Scientist: How does the starting design, a 94-residue minibinder, sit on its target, the T-box transcription factor TBX5-A-like from Eumetazoa?

Target: MPAAVNNITTTTSSAQNFALTVGYSSPLPHGQLVSEPLQVELENKELWEKFHDIGTEMIITKNGRRMFPVVRSNITGLSPKEEYIIGLDLVPADENRYKYHNTEWAITGKAENLIPSRVFIHPDSPGTGAQWMRQVVSFQKLKLTNNLNDQSGHVILNSMHKYRPRIHVIPAKEYNMFSMKKGTFYTFTFPETEFMAVTAYQNPRVSCWLY

Starting design: MKLIQIGKIKDKKLIKAVLKEMEEFAKKAEAKGFKLKYFEADDEGMYGLIDNNLVVIQRLSEDNAILMVDEKAPKEIIEDMLQIVKDAEKELKK

Structure prediction before any mutation:
Amino acid sequence: MPAAVNNITTTTSSAQNFALTVGYSSPLPHGQLVSEPLQVELENKELWEKFHDIGTEMIITKNGRRMFPVVRSNITGLSPKEEYIIGLDLVPADENRYKYHNTEWAITGKAENLIPSRVFIHPDSPGTGAQWMRQVVSFQKLKLTNNLNDQSGHVILNSMHKYRPRIHVIPAKEYNMFSMKKGTFYTFTFPETEFMAVTAYQNPRVSCWLY
Amino acid sequence: MKLIQIGKIKDKKLIKAVLKEMEEFAKKAEAKGFKLKYFEADDEGMYGLIDNNLVVIQRLSEDNAILMVDEKAPKEIIEDMLQIVKDAEKELKK
């Protein structure tokens, strides 16, 4: 799989969720390579790797809970004067439902109805390439919920399902709230950021060390 | 790697005070000889690497939080984290 993932799929559910948050159909991979000028890298990759080593779990709540850790990225290779919209969504990493059993995650069935991911649009969007490249792009304000009726624009996930974060880089001139052109934006993924959505932590390997 | 729980906080005022003390520790970390990376904190918790050891405070509910550190963390780091809790308790008593 290339270092960044191009999405080729179109889903009507993604369009609906994007319309609630930012108003577009599901992102599609464009046929462009992740061009050698455009790259998106985790600024906090080392931190994510430590969470990944223990098995990343992220708490989701009815009222919304931030990602823990937060996705922070460095973007290079943008055209400095062009405007871009930067977004993040969370897609199912597989088609499985899980439970934590005997010190590990085990598949218990097929995923429940795959809820199309809302796309969280970074609040600094739109911004010029120079602005985006000047500093870390942080998704600190993104919140995760299990509330299917959420009216706050939070990202809705199913508990006990595995998700993969994706960062989308969308030239502002290609953005259309009601429909996006196929092959007009870039999508990046990071294997170390996959996580299990949970309503309570399942895997605390806790040795009691108290005074 | 594993995390070990070294403390549990069962008081919402103490949780807030501990997170505040942790933010102040982070501001002074380099001056105290620690290398702090990727520090993030808010009302729901904190995480960061202190001399490459993962430290986490996670609020589980309004009045419950857990403090976890890398199981291989030097004893000095663990003692400093526990001292932050003690310092926060003192601030609440003022």

Colleague: Its strands lie against a target helix carrying E46, L47, K50 and F51, and the loop around R65, R66 and F68. Its first strand reaches toward the target's S207. All structures and outcomes here are computed predictions, with no binding measured.

Scientist: What does E44L do? This binder loop glutamate forms a salt bridge with target R65 and hydrogen-bonds to R66's backbone.

Colleague: The mutant is predicted to bind much worse, with no reliable placement on the target. Leucine can make neither polar bond, which probably explains it.

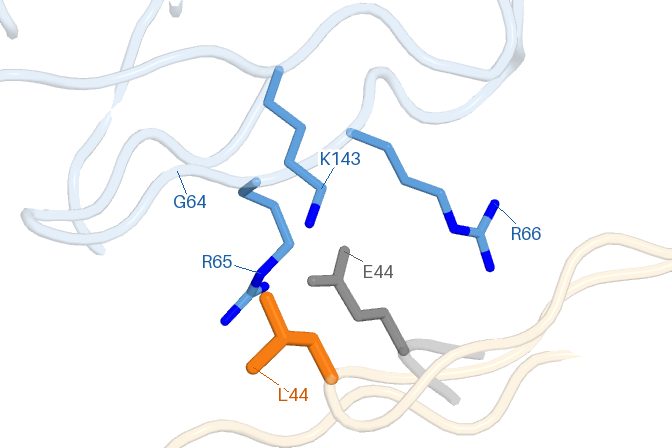
E44L near target R65 and R66, with the old side chain gray, the new one orange and target residues blue. Throughout, dashed lines are the polar contacts of just the one model drawn; the text follows the consensus of the predictions, so the two can differ.

Scientist: And A41Y, E44W and L49S together? Besides E44, that changes strand residues A41, which has no steady contact, and L49, which rests on target E46, L47 and K50.

Colleague: The modelled interaction gets far weaker, and the pose is uncertain. Losing either the charge or the leucine's packing could contribute.

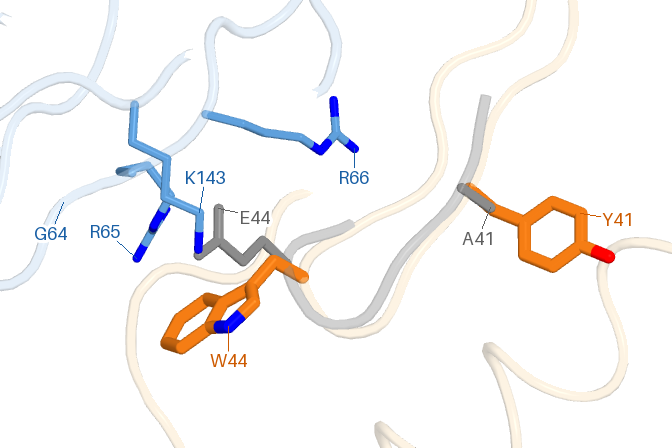
E44W and A41Y laid onto the earlier pose, near target R65 and R66.

Scientist: What about I4L, where the first strand packs against target S207?

Colleague: It is predicted to bind better and becomes the working design. Leucine only grazes S207, and binder M1 and Q58 lose contact with target I54 and Y201 respectively, so the contacts don't explain the gain.

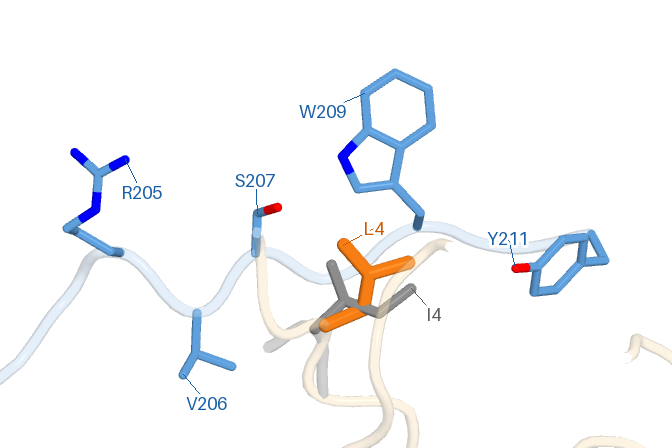
I4L near target R205, V206 and S207.

Scientist: Suppose the leucine against target E46, L47 and K50 changes by itself, as L49Y?

Colleague: Predicted binding is much worse, and no convincing pose emerges. Tyrosine may be too bulky for a spot that leucine fits against the helix.

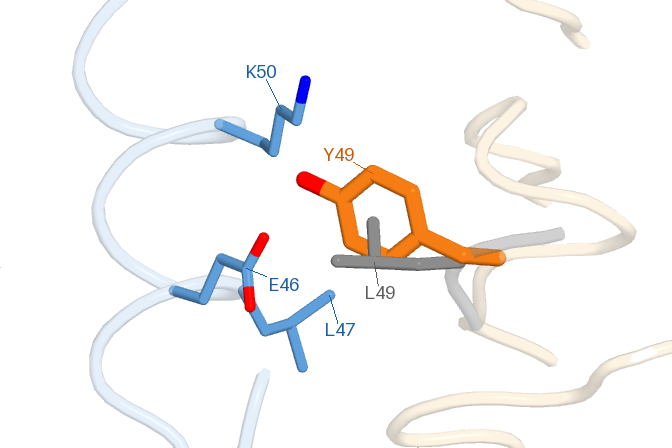
L49Y laid onto the earlier pose, beside target E46, L47 and K50.

Scientist: Binder S61, on the fourth strand, just brushes target R65. What comes of S61P?

Colleague: The modelled interaction is essentially unchanged, so serine stays. Proline packs against target I59 and T61, and binder Q58 regains its hydrogen bond to target Y201, without evident benefit.

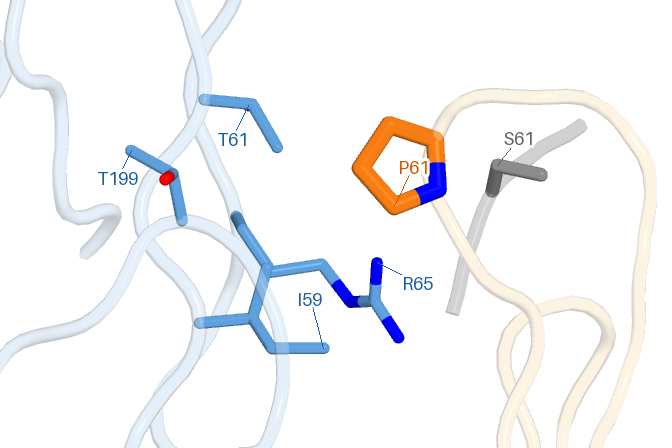
S61P near target I59, T61 and R65.

Scientist: How about Y38K? That loop tyrosine lies across target E43, N44, E46 and L47.

Colleague: The modelled interaction gets much weaker. Of those residues, lysine keeps only N44. Despite the acids nearby, a flexible positive chain seems a poor substitute for a broad ring.

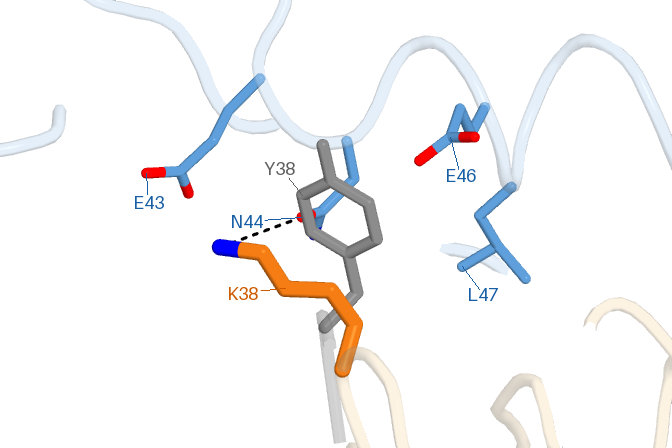
Y38K beside target E43, N44, E46 and L47.

Scientist: And L54T, at a strand position resting on target F51?

Colleague: That mutant is predicted to bind far worse and has no dependable pose. Shorter, more polar threonine probably covers the phenylalanine poorly.

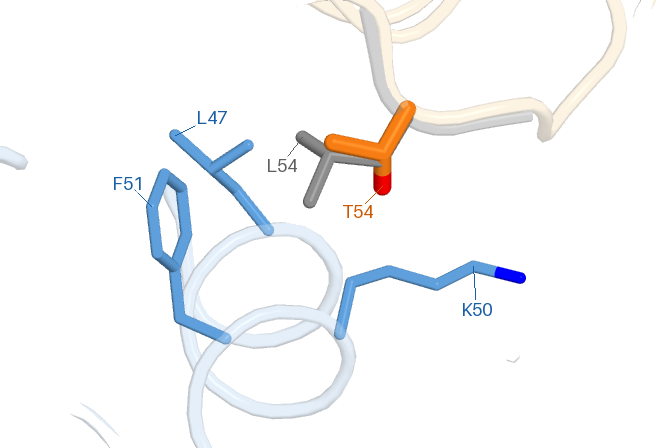
L54T laid onto the earlier pose, near target L47, K50 and F51.

Scientist: What if E44R reverses the charge that pairs with target R65?

Colleague: The modelled interaction weakens sharply, leaving the placement uncertain. Arginine would face the target's own arginines. Together with the leucine and tryptophan mutants, this suggests the position needs its negative charge.

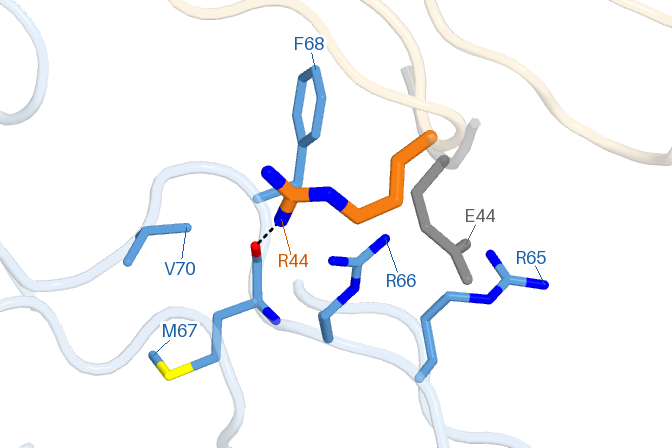
E44R near target R65, R66 and F68.

Scientist: Y38L puts a hydrophobic side chain where the ring covers target E43, N44, E46 and L47. How does it fare?

Colleague: Much worse, in the prediction. Leucine makes no lasting target contact, and binder L49 loses target L47. Hydrophobicity alone apparently cannot replace tyrosine's reach.

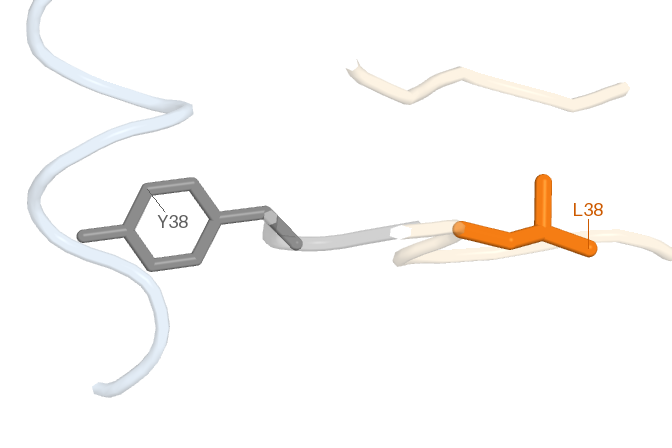
Y38L, with the old binder laid onto the new pose and no target residue close enough to draw.

Scientist: What happens with L67Y, on the fifth strand, where leucine has no steady target contact?

Colleague: The modelled interaction gets stronger, and the working design now carries I4L and L67Y. Tyrosine also stays off the target, but neighbouring binder I66 now packs on target Y201. The effect may be indirect, through how the strand sits.

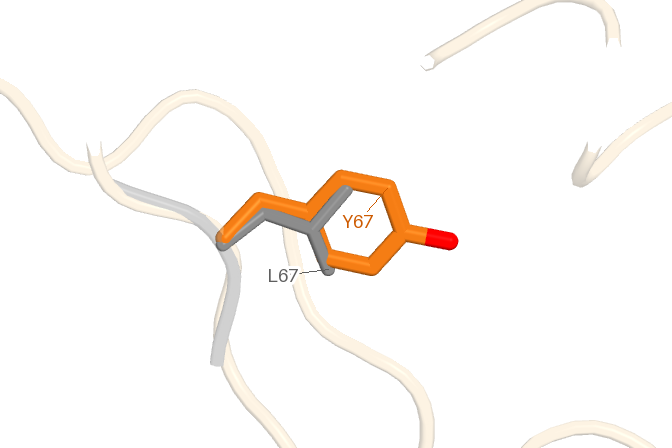
L67Y, with no target residue close enough to draw.

Scientist: And Y38D? Here the tyrosine packs on target N44, E46 and L47 and hydrogen-bonds to E46.

Colleague: It is predicted to bind far worse. Aspartate still touches N44 and L47, but loses E46 and brings negative charge near target E43. Like lysine and leucine, it lacks the aromatic ring, the likely common cause.

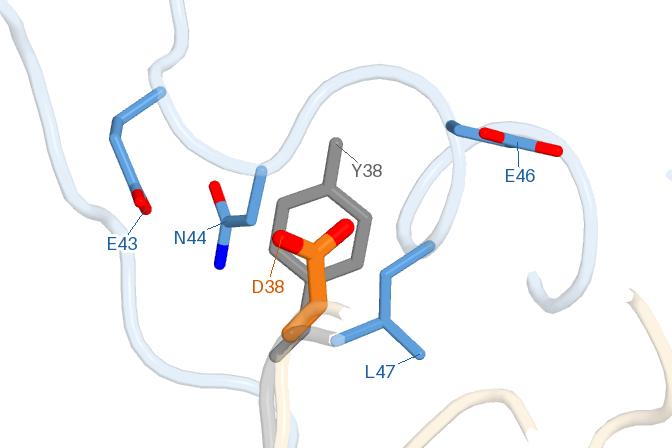
Y38D beside target E43, N44, E46 and L47.

Scientist: Strand residue E40 only skims target R72 in the working design. What does E40Y do?

Colleague: The modelled interaction gets considerably weaker. Tyrosine makes only glancing contact with target R66. E40 forms a salt bridge with R72 in the starting design, so its charge may matter even when contact is light.

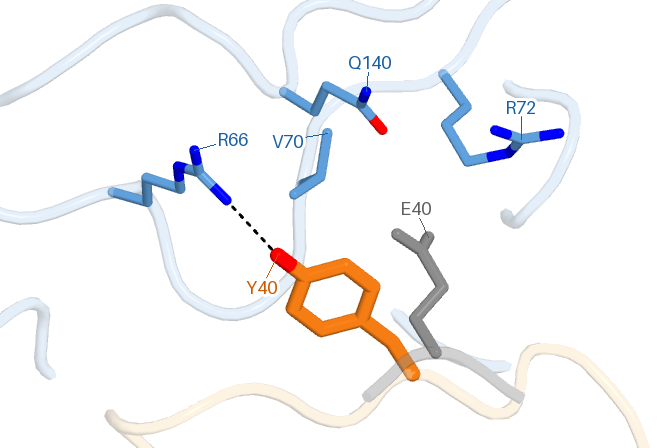
E40Y near target R66, V70 and R72.

Scientist: What of E23K, Y38D and Q58R combined? Helix residue E23 is off the interface, Y38 lies against target N44, E46 and L47, and strand residue Q58 touches target F68 and hydrogen-bonds to Y201.

Colleague: This mutant is predicted to bind worse. K23 makes no steady contact, R58 keeps glutamine's partners, and D38 again sits near target E43. The drop is smaller than with Y38D alone, so one or both of the other mutations may partly compensate.

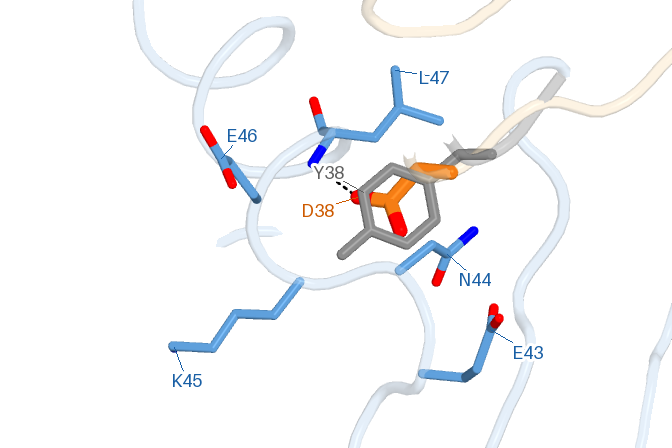
Y38D in the combined mutant, near target E43, N44 and L47.

Scientist: And V56I, Q58R and L82F? Strand residue V56 rests on target F68, Q58 meets F68 and Y201, and helix residue L82 has no steady contact.

Colleague: Predicted binding is better, and all three join the working design. Isoleucine reaches target F51 as well as F68, plausibly filling the hydrophobic patch more fully. R58 holds F68 and Y201 despite the like charge of target R65, while F82 stays off the interface. Binder D42 gains a hydrogen bond to target Q140, and D43 a salt bridge with R66. No single mutation can be credited.

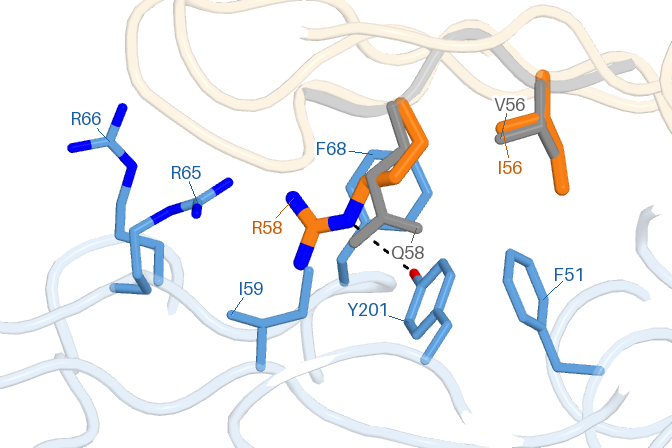
Q58R and V56I near target F51, R65, F68 and Y201.

Scientist: How do E40R, R59E and S61A do together? On these strands, E40 now pairs with target R72, R59 hydrogen-bonds through its backbone to target R65, and S61 brushes R65.

Colleague: The modelled interaction becomes far weaker. R40 bonds to target M67's backbone but gives up the salt bridge and approaches positive R66. E59 hardly meets R65, and A61 loses contact. Removing the acid at 40 is a plausible cause, given E40Y, though the effects aren't separated.

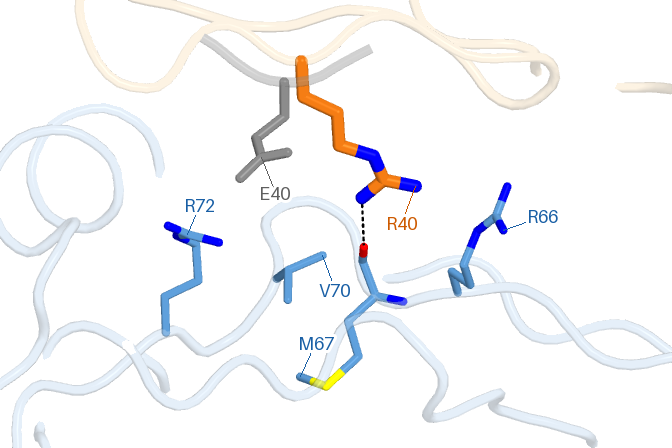
E40R near target R66, M67 and R72.

Scientist: What about N52I, where a binder loop makes a backbone hydrogen bond to target K50?

Colleague: It is predicted to bind much worse, with no trustworthy pose. Asparagine readily adopts turn shapes that branched isoleucine resists, so the loop may be distorted.

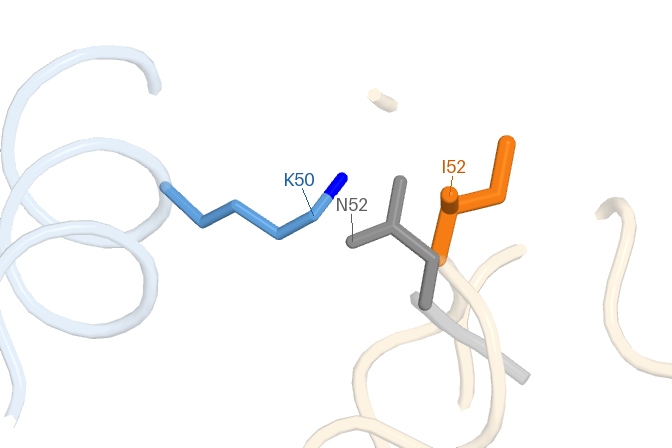
N52I beside target K50.

Scientist: And M1E? The methionine packs on target K50, and its backbone hydrogen-bonds to D53.

Colleague: The modelled interaction gets much weaker. Glutamate gains a salt bridge with K50, but loses the D53 bond and sits near that residue's negative charge. Repulsion may outweigh the new pairing.

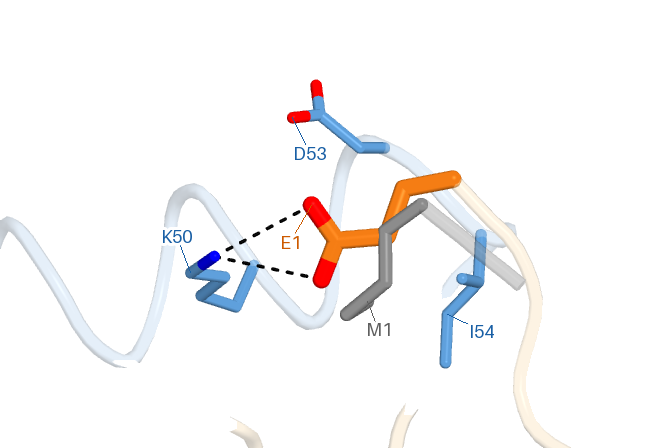
M1E near target K50, D53 and I54.

Scientist: What does Q5Y do, where the first strand lightly touches target V206 through L210?

Colleague: Predicted binding is far worse. Tyrosine packs on V206, but the other light contacts go, and binder E44 stops packing on target R66. The ring may shift the binder, though the cause is unclear.

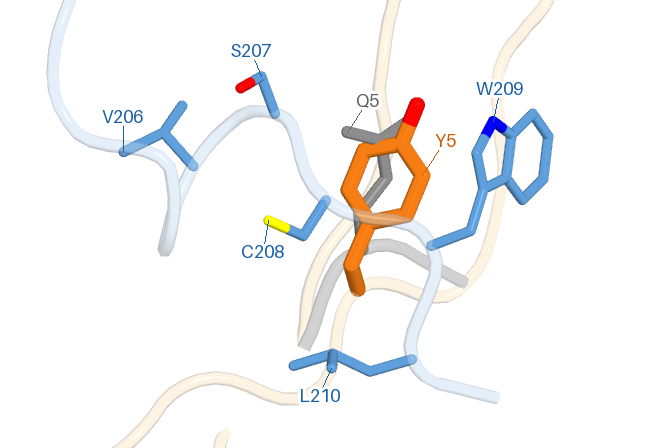
Q5Y near target V206 through L210.

Scientist: Which design comes out best overall?

Colleague: The one carrying I4L, V56I, Q58R, L67Y and L82F. It is predicted to bind far better than the start, with a confidently modelled interface.

Final design: MKLLQIGKIKDKKLIKAVLKEMEEFAKKAEAKGFKLKYFEADDEGMYGLIDNNLVIIRRLSEDNAIYMVDEKAPKEIIEDMFQIVKDAEKELKK

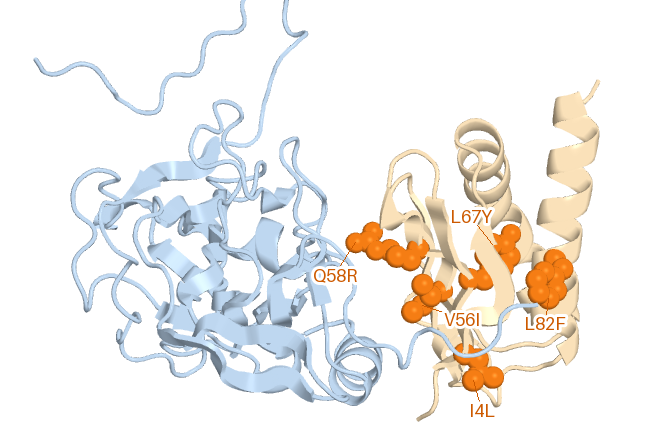
The final complex, with the target pale blue, the binder pale orange and side chains that differ from the start as orange spheres.

Scientist: So what does this target want from a binder?

Colleague: The predictions favor acids at binder positions 40 and 44, facing target R72 and R65, with D42 and D43 pairing with R66. They favor tyrosine at 38 and leucine at 49 against the target helix around L47, and aliphatic side chains at 54 and 56 over F51 and F68. Binder Y47 also covers target L47, F68 and P69, though it is never varied. Near target K50, they favor keeping binder N52 and M1.

They argue against removing the acids at 40 and 44, replacing the ring at 38, enlarging 49 or 5 to tyrosine, shrinking 54, or putting negative charge beside target D53. An added contact does not guarantee better predicted binding, and positions with little direct contact, such as 4 and 67, can still improve it.